# Designing a minibinder for bacterial nitric oxide dioxygenase

Target, nitric oxide dioxygenase: MAELSAQAQLIVKGTAPLLKEKAAAVTTRMYELMFSNHPEVKPLFVNAPNNQNEILARSIIAYSENIDNLAALDGALDKIAQHHLNTKVKPEHYPIVAEALLQAMVEVLGDVVTDEILNAWKEAYWFLADVLIERENALYQQQAGLKVA

Starting binder: QKFKLKKGGNMSPEEKLENLLDYLEDLYQRRKSGEESDEDAEKDYNEFLDEFKKEYPELESLAAIVQFLYFFQ

Every structure and effect reported here is computed rather than measured.

## The binder's helices and C-terminal tail

Does L21I/S61V hurt or help predicted binding, with the starting binder as the baseline?

Result: It hurts badly. In the baseline, binder Leu21 rests against target Ala76, Lys79 and Ile80, while binder Ser61 only grazes the target. Both substitutions add β-branched side chains, which can strain helices, but the mutant cannot be placed reliably, so the cause is unclear.

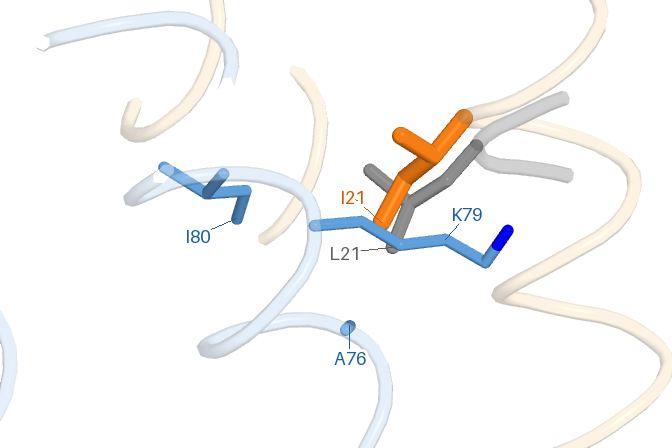
L21I beside target Ala76, Lys79 and Ile80, with the old side chain gray, the new one orange and target residues blue. Each close-up shows one of several predicted models, with close polar atoms joined by dashes; the discussion ignores those that don't recur across predictions.

True or false: Q67L/Q73S is predicted to outperform the baseline.

Result: False, the two roughly tie. Binder position 67 only brushes target Ile55 as either glutamine or leucine. At the binder's tail, Ser73 replaces glancing contacts with a hydrogen bond to target Thr87, without evident benefit.

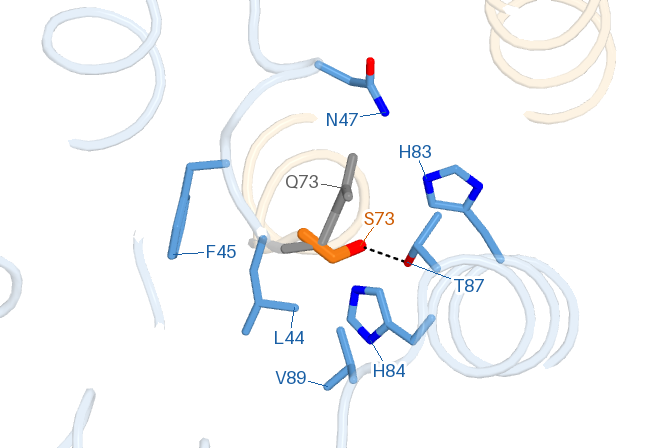
Q73S near target His83, His84 and Thr87.

Is N46K/Q73N likely to hurt the interaction?

Result: No, it is predicted to stay about the same. Binder position 46 loses a faint contact with target Asn51. Binder Asn73 forms backbone hydrogen bonds with target Leu44 and Phe45, while binder Phe71 loses one to target Gln52, perhaps an even trade.

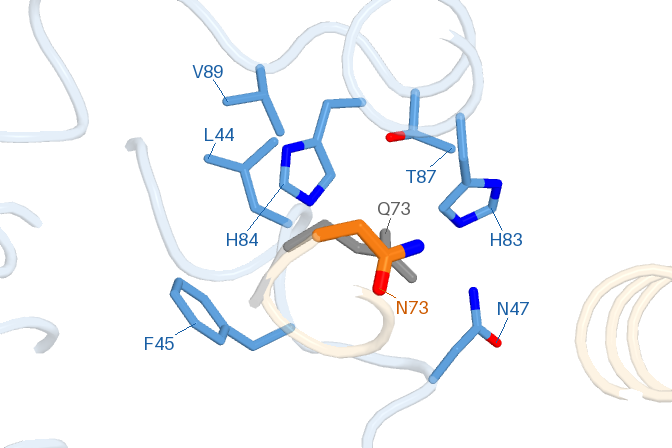
Q73N near target Leu44, Phe45 and Asn47.

Does Y45R/F71Y make this a weaker binder in the model?

Result: Not weaker; stronger, in fact, and it becomes the baseline. Binder positions 45 and 71 both leave target Ile55. Arg45 lies against target Pro49, and Tyr71 against the target loop of Asn47, Ala48 and Pro49. Binder Phe72 also gains target Leu44 and Phe45. Side chains with polar tips may suit this partly polar loop, though neither substitution is tested alone.

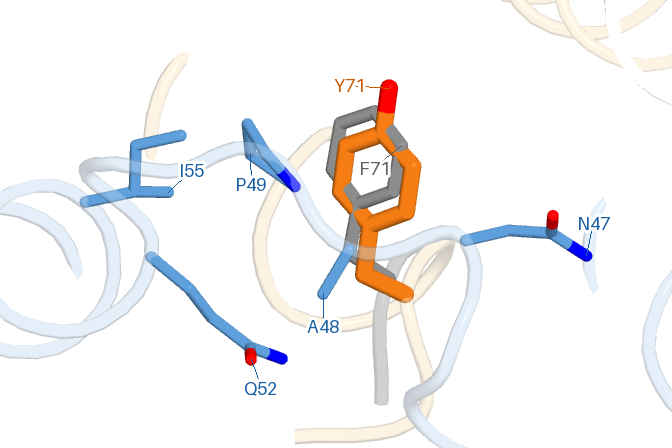
F71Y with target Asn47, Ala48, Pro49 and Ile55.

## The first and third helices

Does E14R/E18F/R45Q hurt or help predicted binding?

Result: It hurts. Binder Glu14 packs against target Ala72, whereas Arg14 only skims target Gly75. Binder Phe18 keeps the glutamate's contacts with target Gly75 and Lys79, and the shorter Gln45 scarcely reaches target Pro49. Looser packing at 14 and 45 may explain the decline.

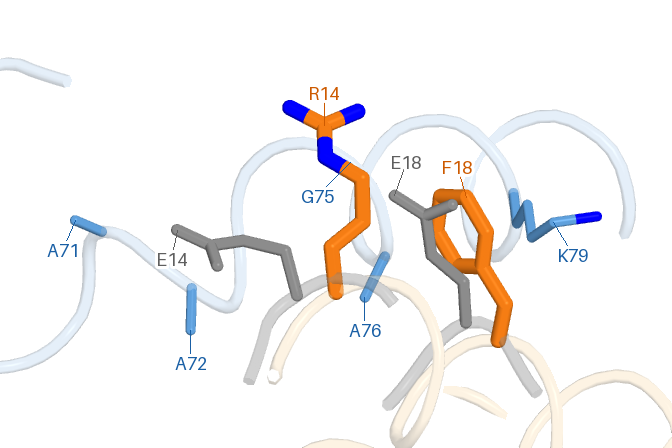
E18F and E14R near target Ala72, Gly75 and Lys79.

True or false: I65K/F68L is predicted to outperform the baseline.

Result: False, it falls far short. Binder Ile65 sits against target Ala62 and Tyr63; Lys65 instead reaches target Asp68, Leu70 and Leu73 and hydrogen bonds to the backbone of target Asn66. Binder Leu68 keeps target Ser59 but exchanges Leu56 for Tyr63 and Leu128. Placing a charge among leucines is plausibly costly, although both substitutions could contribute.

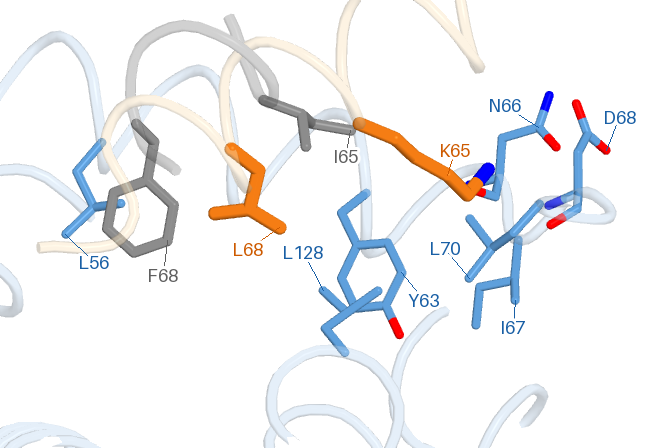
I65K and F68L among target Leu56, Tyr63, Asn66, Leu70 and Leu128.

Is L21I/I65F/F68S likely to hurt the interaction?

Result: No, it is predicted to help, and all three substitutions enter the baseline. Binder Ile21 keeps the leucine's partners, which casts suspicion on S61V in the first mutant. Binder Phe65 extends to target Ser59, Leu70, Leu73 and Leu128. The small binder Ser68 still touches target Leu56 and hydrogen bonds to Ser59, perhaps relieving crowding. Binder Glu60 also gains a salt bridge to target Arg58.

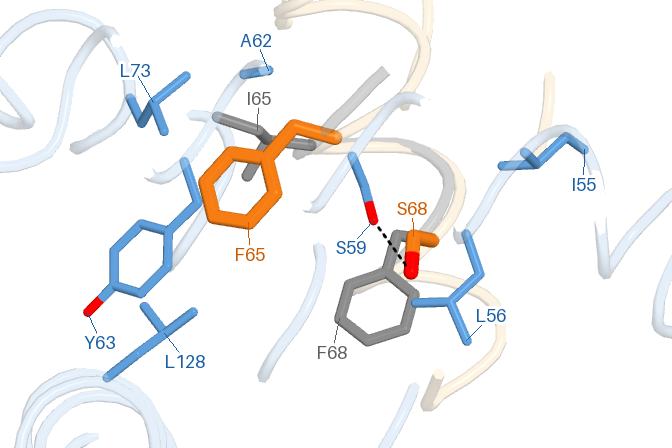
I65F and F68S among target Leu56, Ser59, Tyr63, Leu73 and Leu128.

Does R31K weaken predicted binding?

Result: Not weaker, just about equivalent, so the baseline stands. Binder Arg31 packs against target Asn47 and hydrogen bonds to its backbone, while lysine hardly reaches it. That bond appears dispensable.

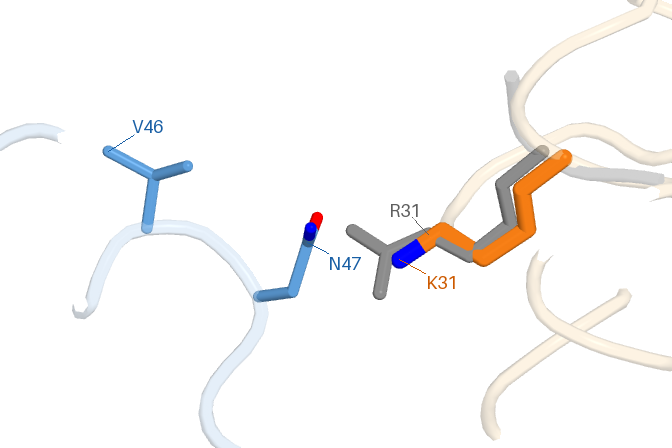
R31K beside target Val46 and Asn47.

## The polar rim and the hydrophobic patch

Does E25K/E42T/E60R hurt or help predicted binding?

Result: It hurts severely. In the baseline, binder Glu25 hydrogen bonds to target His83, Glu42 leans on target Asn50, and Glu60 pairs with target Arg58. The mutant has no dependable bound structure. Two charge reversals, one facing an arginine, are a plausible cause, but the substitutions cannot be separated.

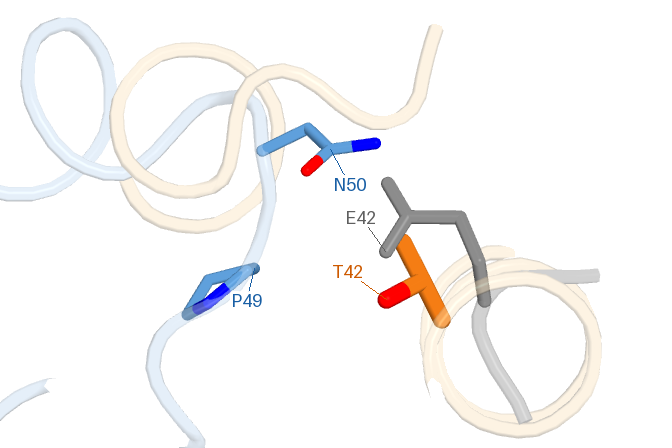
E42T near target Pro49 and Asn50, with the mutant laid onto the earlier design's pose.

True or false: Y28Q/S61Q is predicted to outperform the baseline.

Result: False, it underperforms. The ring of binder Tyr28 spans target Asn47, His83 and Thr87, whereas Gln28 only grazes Asn47. Binder Gln61 touches target Ala62 as serine does, but binder Phe65 loses that contact. The missing ring is a likely cause, though added bulk at 61 may also matter.

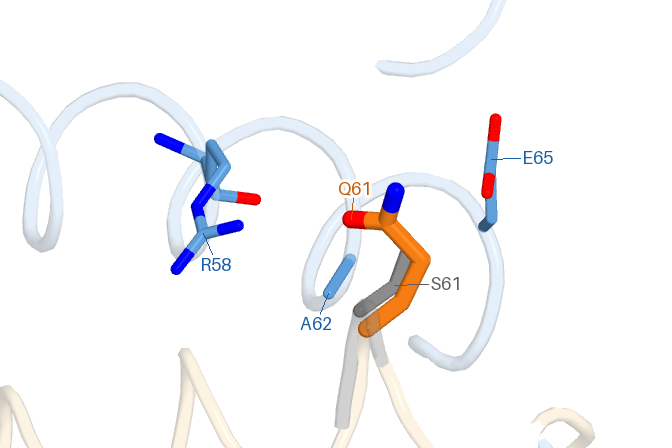
S61Q near target Arg58, Ala62 and Glu65.

Is F65I likely to hurt the interaction?

Result: No, it should actually help according to the prediction, and it becomes the baseline. The restored binder Ile65 retains only target Ala62 and Tyr63, yet binder Glu14 gains target Gly75 and binder Leu17 regains target Ala72. The smaller side chain may let the first helix settle closer. This also suggests that the earlier gain from L21I/I65F/F68S comes from positions 21 and 68, singly or together.

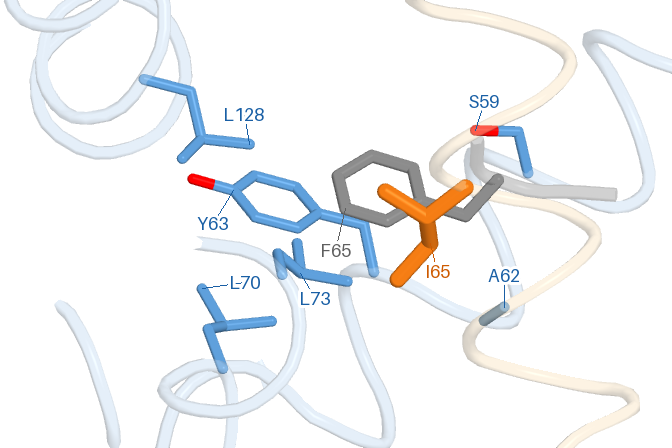
F65I among target Ala62, Tyr63, Leu70, Leu73 and Leu128.

Does P13V/E14P/R45G make this a weaker binder in the model?

Result: Yes, a weaker binder. Binder position 13 stays marginal. Binder Pro14 keeps target Ala72 and removes a charge close to target Asp74, but loses the glutamate's hydrogen bond to the backbone of target Gly75. Binder Gly45 gives up the arginine's packing against target Pro49 and hydrogen bond to Asn51. These losses, or glycine's poor helix propensity, could be responsible.

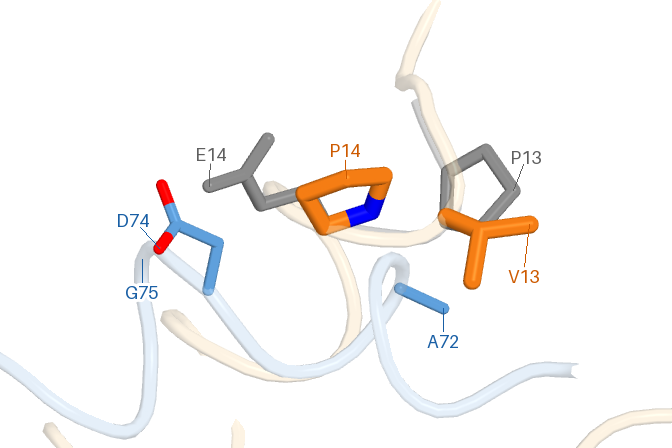
E14P and P13V near target Ala72, Asp74 and Gly75.

Does L62Y/Y71S hurt or help predicted binding?

Result: It hurts. Binder Tyr62 preserves the leucine's contacts with target Asn66 and Leu73 and adds hydrogen bonding to target Asn69. Binder Ser71, however, abandons target Ala48 and Pro49, and binder Arg45 loses its bond to target Asn51. The new polar contacts seemingly cannot make up for a missing ring against the loop.

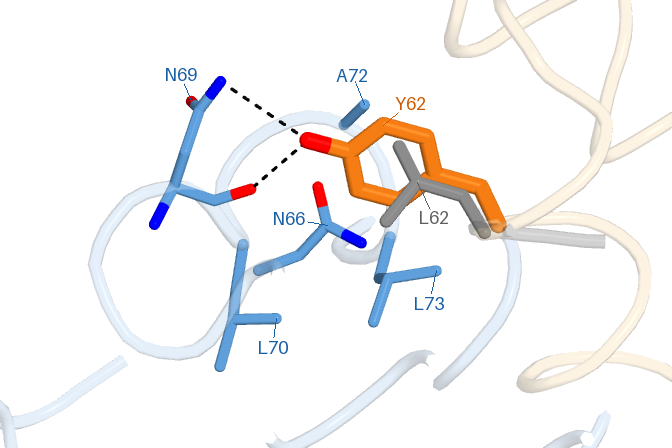
L62Y beside target Asn66, Asn69 and Leu73.

True or false: A64M is predicted to outperform the baseline.

Result: False, they come out about level. Binder Met64 keeps the alanine's contact with target Arg58 and also reaches Ile55. There appears to be room here, but little reward for filling it.

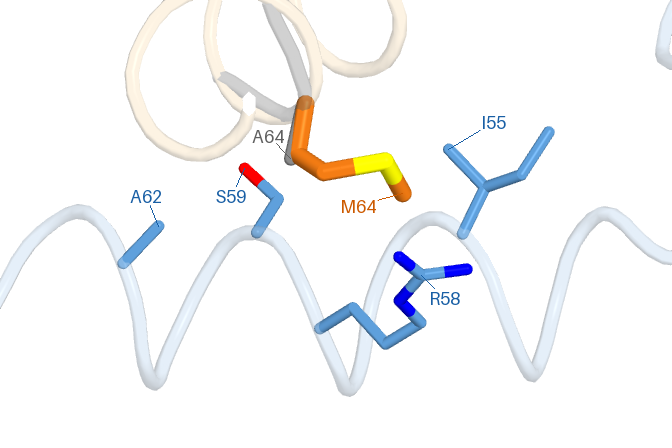
A64M beside target Ile55 and Arg58.

## The tail pocket and the helix flanks

Is I21R/I65V/F72I likely to hurt the interaction?

Result: Yes, it is predicted to hurt greatly, leaving no trustworthy bound arrangement. Binder Arg21 would bring a positive charge toward target Lys79 and Ile80, and Val65 would offer less surface to target Ala62 and Tyr63. Binder Ile72 replaces a ring enclosed by target Leu44, Phe45, Val89, His93, Tyr94 and Val97. Any of these could contribute.

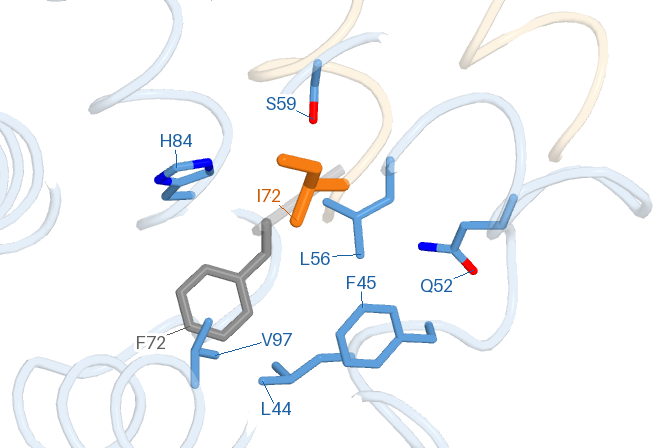
F72I with target Leu44, Phe45, His84 and Val97.

Does E42D weaken predicted binding?

Result: Not weaker, just comparable. Binder Glu42 lies against target Pro49 and Asn50 and hydrogen bonds to the latter's backbone. The shorter aspartate only brushes them, suggesting that these contacts add little.

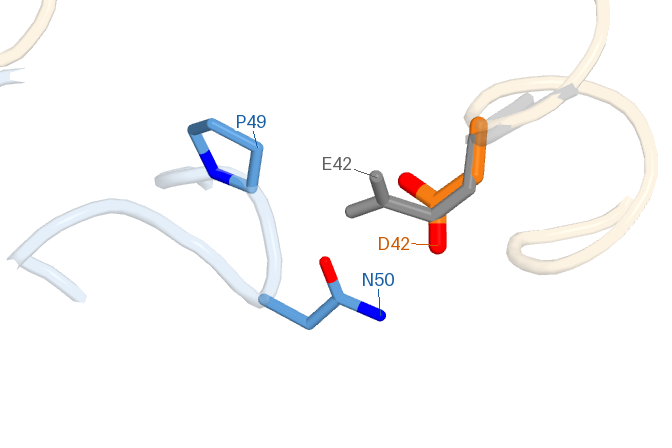
E42D near target Pro49 and Asn50.

Does I21A/R31K/A64M hurt or help predicted binding?

Result: Neither. Binder Ala21 keeps target Ala76 and Lys79 but loses Ile80, while binder Ile65 and Val66 gain target Leu73 and Ala76, respectively, perhaps compensating. Binder Lys31 and Met64 behave as they do alone. Position 21 apparently tolerates a small nonpolar side chain.

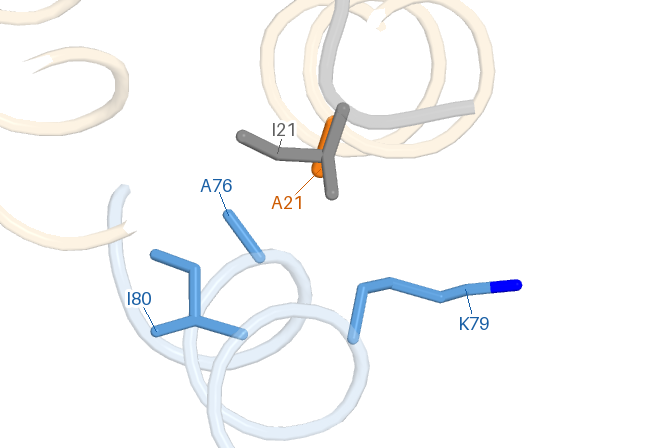
I21A beside target Ala76, Lys79 and Ile80.

True or false: E18I is predicted to outperform the baseline.

Result: False, the two are about even. Binder Ile18 keeps target Gly75 but loses Lys79, and binder Asp22 also stops packing against that lysine. An acidic residue at 18 seems optional.

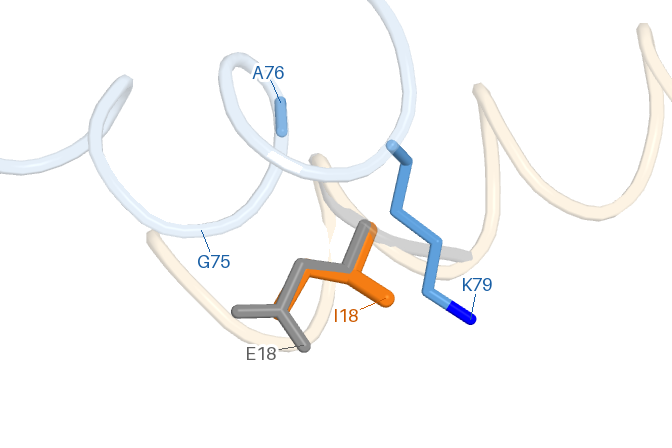
E18I near target Gly75, Ala76 and Lys79.

Is R45M/A64Y/F72I likely to hurt the interaction?

Result: Yes, the predicted loss is large. Binder Met45 keeps target Pro49 but loses the hydrogen bond to Asn51, and binder Tyr64 spreads over target Arg58 and Ser59. Binder Ile72 no longer reaches target His93, Tyr94 or Val97, and binder Tyr70 loses contacts with target Ile80 and His84. Both mutants containing F72I fare very poorly, which points to an underfilled pocket, although neither isolates it.

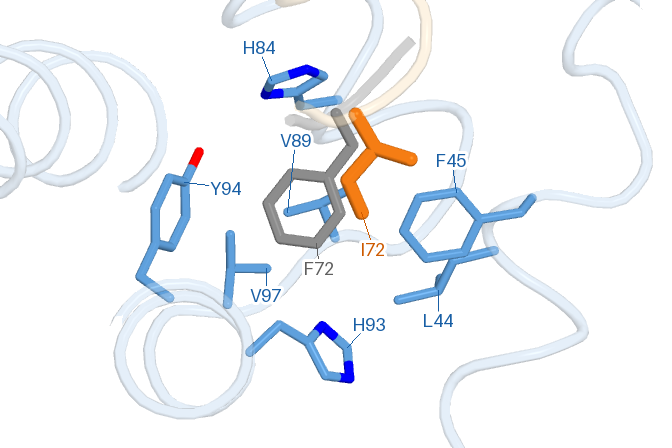
F72I among target Leu44, Phe45, Val89, His93, Tyr94 and Val97.

## What the target wants from a binder

The best design is the baseline left by F65I. It differs from the start by L21I/Y45R/F68S/F71Y and is predicted to bind far better, with a confidently modelled interface.

Final binder: QKFKLKKGGNMSPEEKLENLIDYLEDLYQRRKSGEESDEDAEKDRNEFLDEFKKEYPELESLAAIVQSLYYFQ

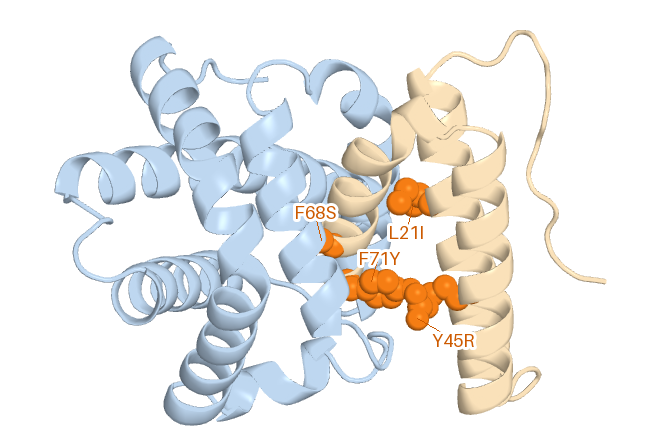
The final complex, with the target pale blue, the binder pale orange and side chains that differ from the start as orange spheres.

The predictions favor aromatic side chains at three binder positions: Phe72 in the pocket running from target Leu44 to Val97, Tyr71 against target Ala48 and Pro49, and Tyr28 across target Asn47, His83 and Thr87. Binder Leu69 and Tyr70 contact target Ile80 and His84, but are never varied.

Elsewhere, moderate size appears preferable. At binder position 65, isoleucine beats phenylalanine despite touching less of the target. Position 21 accepts leucine, isoleucine or alanine, and serine serves at 61 and 68. Around the rim, the favored design has Arg45 reaching target Pro49 and Asn51, with Glu14, Asp22 and Glu25 meeting target Gly75, Lys79 and His83. Binder positions 18, 31, 42, 64, 67 and 73 show some latitude.

The predictions argue against positive charges at binder positions 21 and 65, reversing the charges at 25 and 60, enlarging 61, shortening 45, and removing the rings at 28, 71 or 72. These warnings come from combined substitutions, so each is an inference.